# Nanobody designs against a Herbaspirillum FxLYD domain-containing protein

The target is an FxLYD domain-containing protein from Herbaspirillum: MKKISLLAAGMLLAIAAYAQQSDKVSVRDMGVAPGPAPQARYLVGTATNVTPGDLKTVILEFNLFDAQNAQVGNASAVTQNLAAGGAWKFQALTVQPFDHAKLARITAY

The starting nanobody, numbered sequentially along its chain, is: QVKLQQSGGGLVQPGGSLRLSCAASESNLNIILMGWYRQAPGNQRELVATIQLLGITIYADSVKGRFTISRDNAKNTVYLQMNNLEPGDTAVYYCNLEVDYGSEPPVDYWGQGTQVTVSS

All structures and effects described here come from computational prediction, not from measurement.

Design 1. The replacement is glycine 102 to leucine in the nanobody's CDR3, where the glycine only grazes target Ala87 and Trp88. The design ranks far lower than the starting sequence, which remains the running best. The model cannot place the variant with confidence, so there are no contacts to explain the drop.

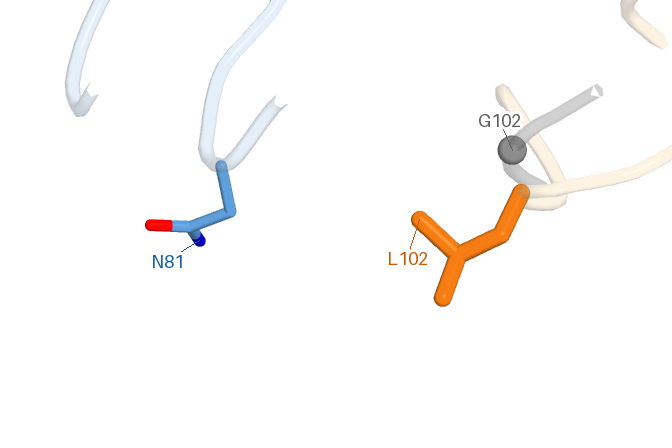
Glycine 102 to leucine, overlaid on the earlier pose near target Asn81, with the old side chain gray, the new one orange and target residues blue. These views use one predicted model apiece and draw its polar contacts as dashes; some don't hold up in repeat predictions, and the text doesn't count them.

Design 2. In CDR2, the replacement is glutamine 52 to asparagine. The glutamine hydrogen-bonds to both the backbone and the side chain of target Ser76. This is expected to reduce affinity sharply, and no reliable pose emerges. Asparagine keeps the amide but is one carbon shorter, so it may be unable to reach Ser76.

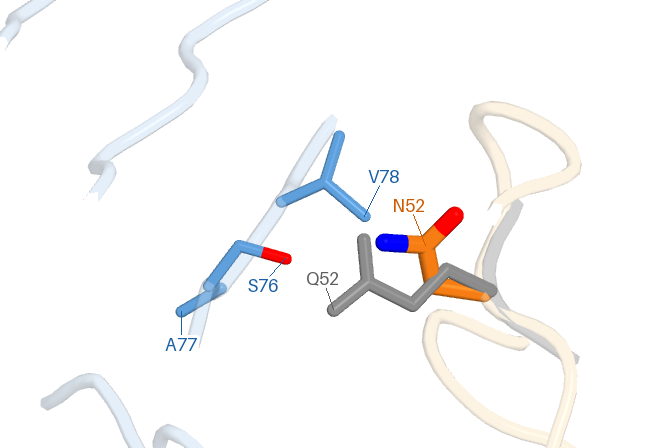
Glutamine 52 to asparagine, overlaid on the earlier pose beside target Ser76, Ala77 and Val78.

Design 3. Threonine 50 to methionine alters a CDR2 residue that rests against target Leu93. The replacement is computed to be unfavorable. Methionine still touches Leu93, but the nanobody's Leu33 no longer does, which suggests that the longer side chain crowds a neighbor off their shared patch.

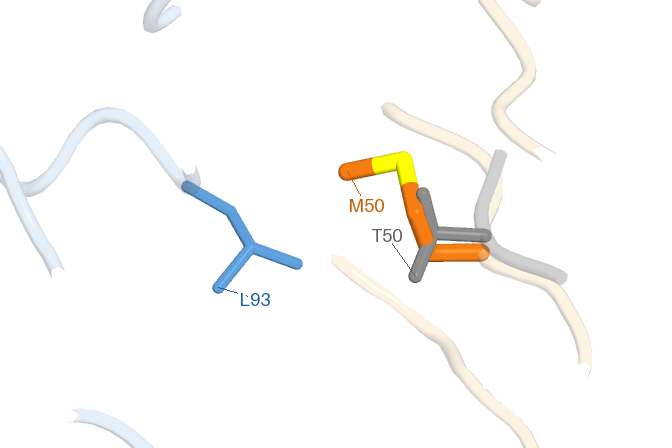
Threonine 50 to methionine, shown with target Leu93.

Design 4. Leucine 54 to phenylalanine changes a CDR2 side chain lying on target Ile59 and Val78. The design ranks lower. The ring keeps both contacts and adds target Thr57, so lost contacts do not account for the result. A branched aliphatic side chain may simply fit this surface better than a flat ring.

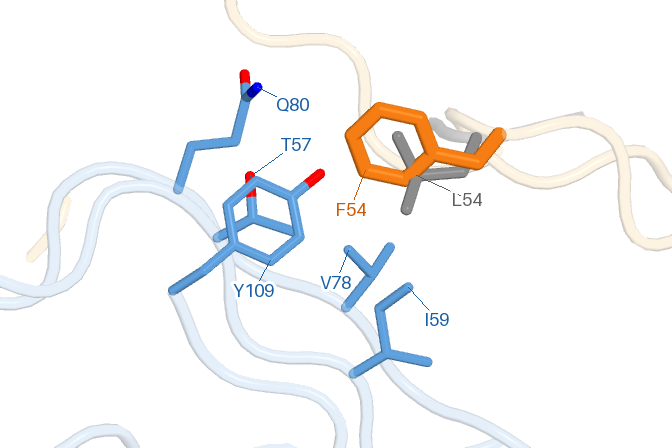
Leucine 54 to phenylalanine, among target Thr57, Ile59, Val78, Gln80 and Tyr109.

Design 5. The replacement is leucine 53 to asparagine, at a CDR2 position that packs against target Val78 and Gln80. It is computed to be strongly unfavorable, and the placement of the nanobody becomes uncertain. The two side chains are similar in size, so the likely cost is putting a polar amide where leucine covers nonpolar surface.

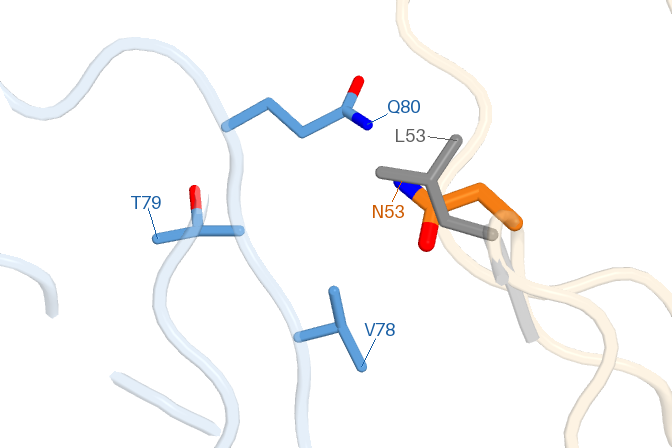
Leucine 53 to asparagine, next to target Val78, Thr79 and Gln80.

Design 6. Leucine 54 to glutamate returns to the CDR2 residue that covers target Ile59 and Val78. The design ranks far lower and has no dependable pose. Burying a carboxylate against two hydrophobic side chains would cost it its water with no partner in return, which may be why it fares worse than phenylalanine.

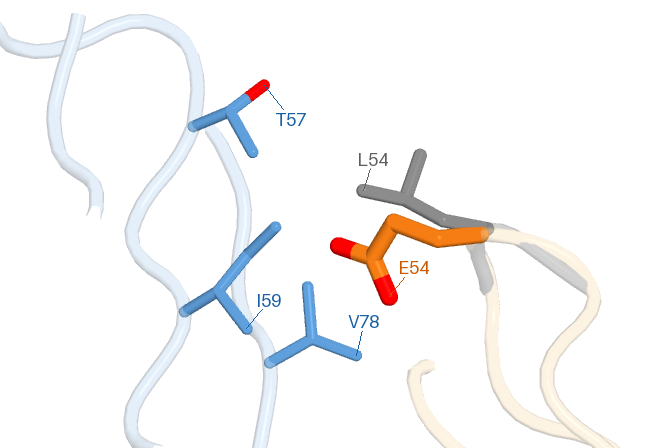
Leucine 54 to glutamate, overlaid on the earlier pose near target Thr57, Ile59 and Val78.

Design 7. Late in CDR3, aspartate 108 to phenylalanine replaces a residue in only faint contact with target Tyr42 and Gln91. This is expected to reduce affinity. The ring packs against both, but the nanobody's Glu98 loses its hydrogen bond to Gln91. The added bulk appears to disturb a polar network that is worth more than the new packing.

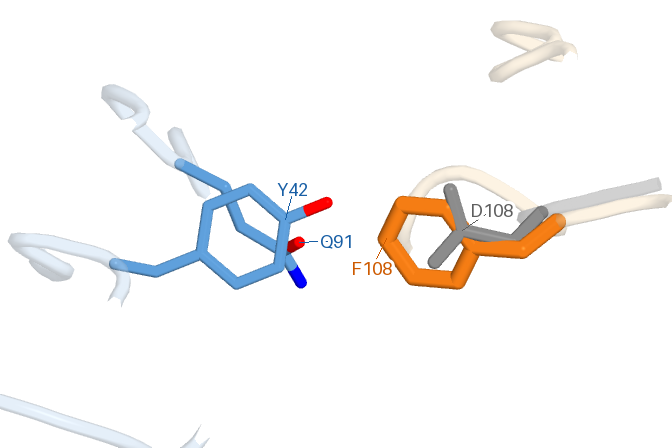
Aspartate 108 to phenylalanine, shown with target Tyr42 and Gln91.

Design 8. Aspartate 108 to asparagine starts from the same light contact with target Tyr42 and Gln91. The replacement is expected to enhance affinity, and this design becomes the running best. Asn108 forms a hydrogen bond to Tyr42, while the nanobody's Glu98 keeps its bonds. A neutral amide of the same size probably fits into the network without placing a second negative charge near Glu98.

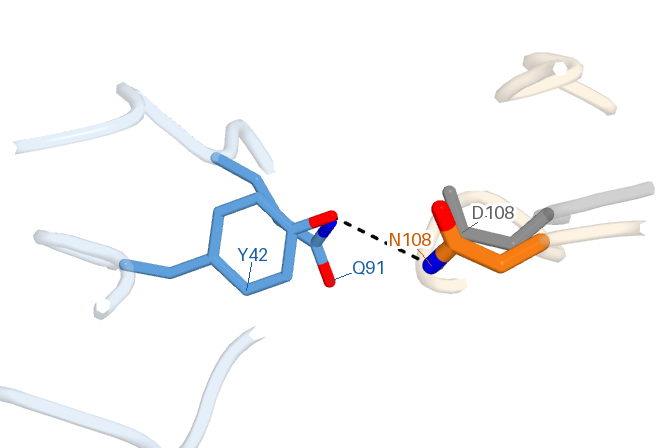
Aspartate 108 to asparagine, shown with target Tyr42 and Gln91.

Design 9. With Asn108 carried forward, the replacement is serine 103 to aspartate in CDR3. The serine brushes target Ala87 and Lys89. The design ranks about level with the running best, and the serine stays. Asp103 makes a backbone-to-backbone hydrogen bond with Ala87, but its carboxylate finds no steady partner, even with Lys89 nearby.

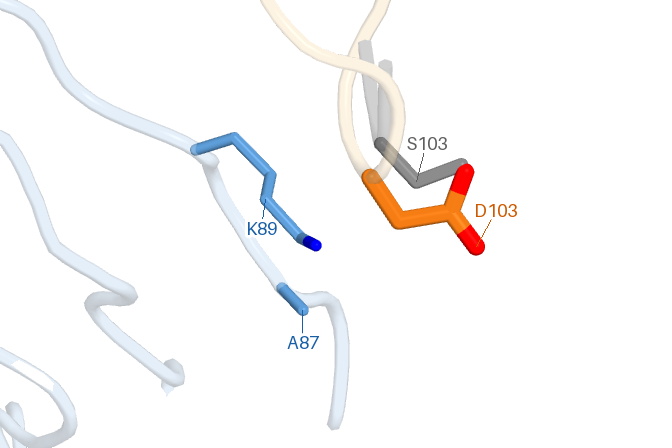
Serine 103 to aspartate, near target Ala87 and Lys89.

Design 10. Serine 103 to asparagine changes the same residue, at the fringe of target Ala87 and Lys89. The computed effect is neutral, and the replacement is not kept. Asn103 hydrogen-bonds to the backbone of Ala87, and the nanobody's Gln52 gains packing against target Val78. An extra bond at this position seems to add little, perhaps because water can serve the same groups equally well.

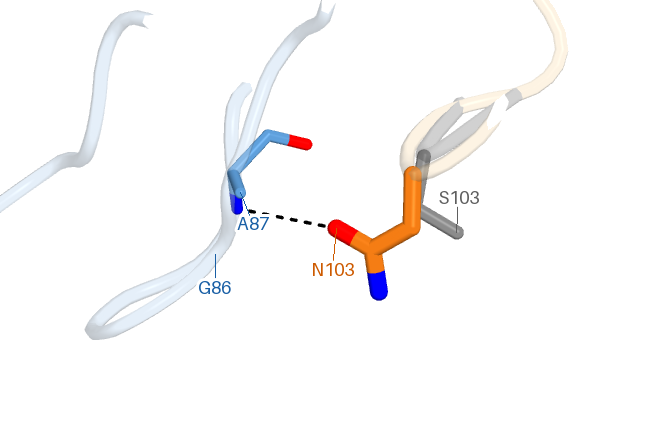
Serine 103 to asparagine, beside target Gly86 and Ala87.

Design 11. The replacement is glycine 102 to leucine, now with Asn108 present and the glycine lightly touching target Ala87, Trp88 and Lys89. The design ranks higher and becomes the running best. Leu102 packs against target Thr79 and Trp88 and forms a backbone-to-backbone hydrogen bond with Lys89, while the nanobody's Ser103 makes another with Ala87. Elsewhere in the nanobody, Gln52 gains contact with target Val78, and Glu98 shifts its packing from target Tyr42 to Gln91. Leucine plausibly anchors the loop so that it can pair with the target's strand. The same replacement ranks far lower in design 1, which differs only in having Asp108. Its benefit therefore depends on context, though the contacts do not show why.

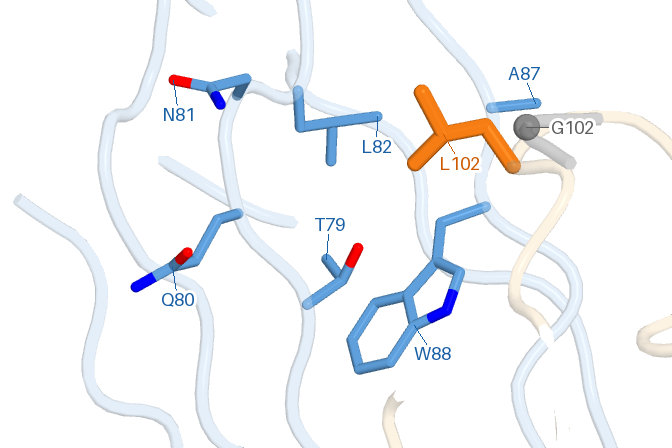
Glycine 102 to leucine, among target Thr79, Gln80, Asn81, Leu82, Ala87 and Trp88.

Design 12. With Leu102 and Asn108 carried forward, isoleucine 32 to serine changes a CDR1 residue that hardly reaches target Val78. Predicted affinity is about the same, and the isoleucine stays. Serine is just as marginal a contact, although the nanobody's Asn108 picks up a hydrogen bond to target Gln91. Position 32 apparently contributes little through its hydrophobic bulk.

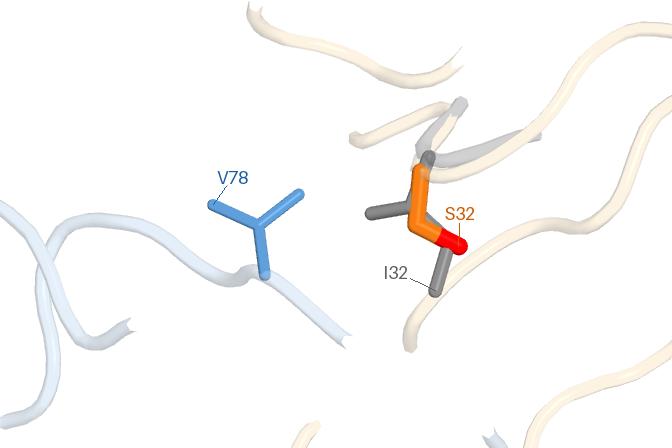
Isoleucine 32 to serine, shown with target Val78.

Design 13. Glutamine 52 to serine alters the CDR2 residue that hydrogen-bonds to target Ser76 and now also leans on Val78. The replacement is computed to be very unfavorable, and the model settles on no trustworthy pose. Serine, like asparagine, is polar but shorter than glutamine, so both results point to a need for reach as well as hydrogen bonding.

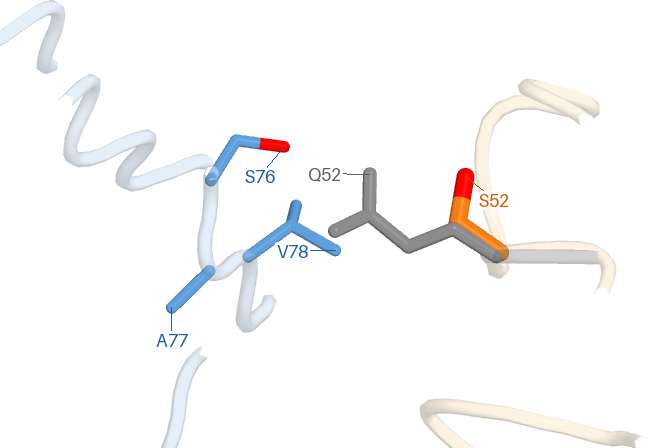
Glutamine 52 to serine, overlaid on the earlier pose beside target Ser76, Ala77 and Val78.

Design 14. The replacement is leucine 102 to aspartate. The leucine sits against target Thr79 and Trp88, with its backbone bonded to Lys89. The design ranks lower, and Asp102 holds no lasting contact with the target. The nanobody's Asn30 gains a hydrogen bond to Thr79, and its Glu98 moves its packing from target Gln91 back to Tyr42, but these changes do not compensate. A charged side chain probably favors water over the tryptophan surface, taking the backbone bond with it.

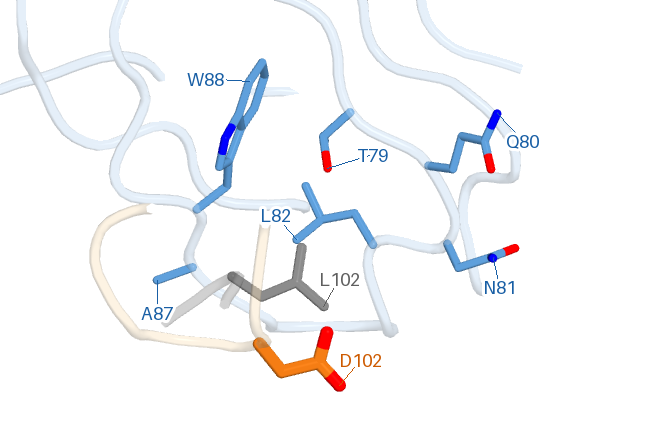
Leucine 102 to aspartate, among target Thr79, Gln80, Asn81, Leu82, Ala87 and Trp88.

Design 15. Isoleucine 32 to proline revisits the CDR1 residue at the margin of target Val78. The ranking is essentially unchanged, and the running best stands. Proline packs against Val78, and the nanobody's Asn30 hydrogen-bonds to target Thr79. With such different side chains giving similar results, position 32 looks tolerant.

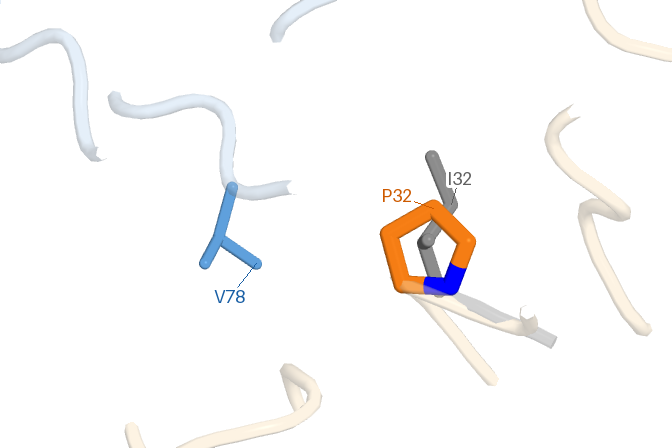
Isoleucine 32 to proline, shown with target Val78.

Design 16. Leucine 102 to isoleucine reshapes the CDR3 residue that contacts target Thr79 and Trp88 and pairs with the Lys89 backbone. The replacement is computed to be neutral and is not carried forward. Isoleucine keeps the Trp88 packing and the Lys89 bond, while the Thr79 contact and the bond from the nanobody's Ser103 to target Ala87 disappear. The two interactions it retains are likely the ones that matter most.

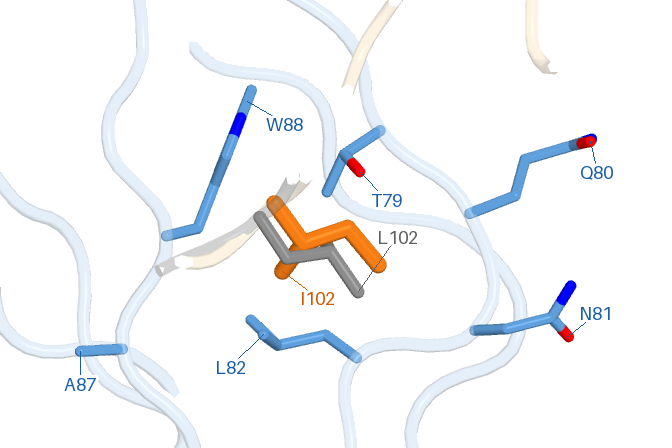
Leucine 102 to isoleucine, among target Thr79, Gln80, Asn81, Leu82, Ala87 and Trp88.

Design 17. In CDR3, proline 106 to arginine replaces a residue resting on target Gln91. This is expected to reduce affinity greatly. Arginine still touches Gln91, but the nanobody loses the backbone bonds from Leu102 to target Lys89 and from Ser103 to target Ala87, along with the packing of its Pro105 on Lys89. The rigid proline probably holds the loop in shape for those contacts, and a positive charge near Lys89 may add to the cost.

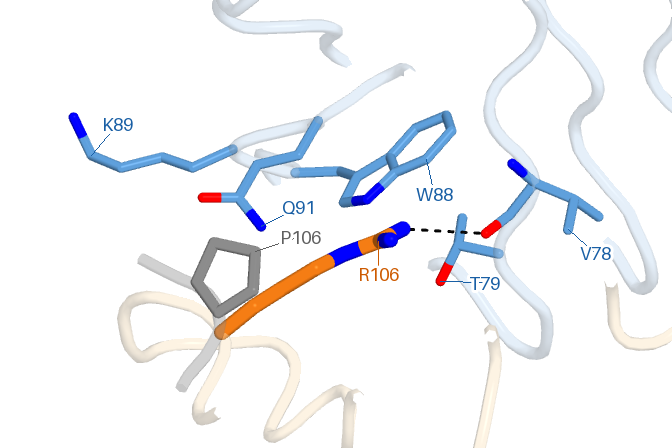
Proline 106 to arginine, near target Val78, Thr79, Trp88, Lys89 and Gln91.

The best overall is design 11, which combines aspartate 108 to asparagine with glycine 102 to leucine. It ranks far higher than the starting nanobody, and its interface is predicted with confidence.

Its sequence is: QVKLQQSGGGLVQPGGSLRLSCAASESNLNIILMGWYRQAPGNQRELVATIQLLGITIYADSVKGRFTISRDNAKNTVYLQMNNLEPGDTAVYYCNLEVDYLSEPPVNYWGQGTQVTVSS

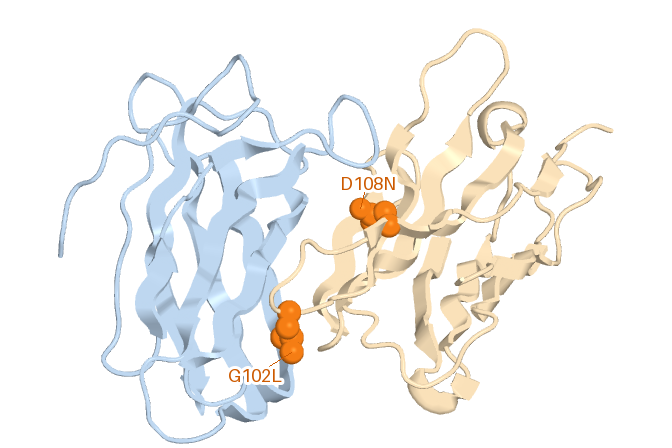
The final complex, with the target pale blue, the nanobody pale orange and the side chains that differ from the start as orange spheres.

Against this target, the predictions favor a nanobody that covers the exposed strands with closely fitted side chains. In CDR2, they favor Gln52 for its reach to target Ser76, Leu53 against target Gln80, and Leu54 on target Ile59 and Val78. Thr50 is compact enough to share target Leu93 with the nanobody's Leu33. In CDR3, they favor leucine or isoleucine at 102 against target Trp88, proline at 106, and a small neutral amide at 108 that joins Glu98 in bonding to target Tyr42. Leu102 helps only in the design that already has Asn108.

The nanobody's Asp100 also bonds to target Thr79, its Ile58 touches target Val95, and its framework residues Tyr37, Gln44 and Trp110 meet the target loop from Pro36 to Pro38, but none of these is varied. Nanobody positions 32 and 103 accept the replacements tried with no clear gain. The predictions disfavor shorter side chains at 52, polar or charged ones at 53, 54 and 102, extra bulk at 50, 54 and 108, and arginine in place of Pro106.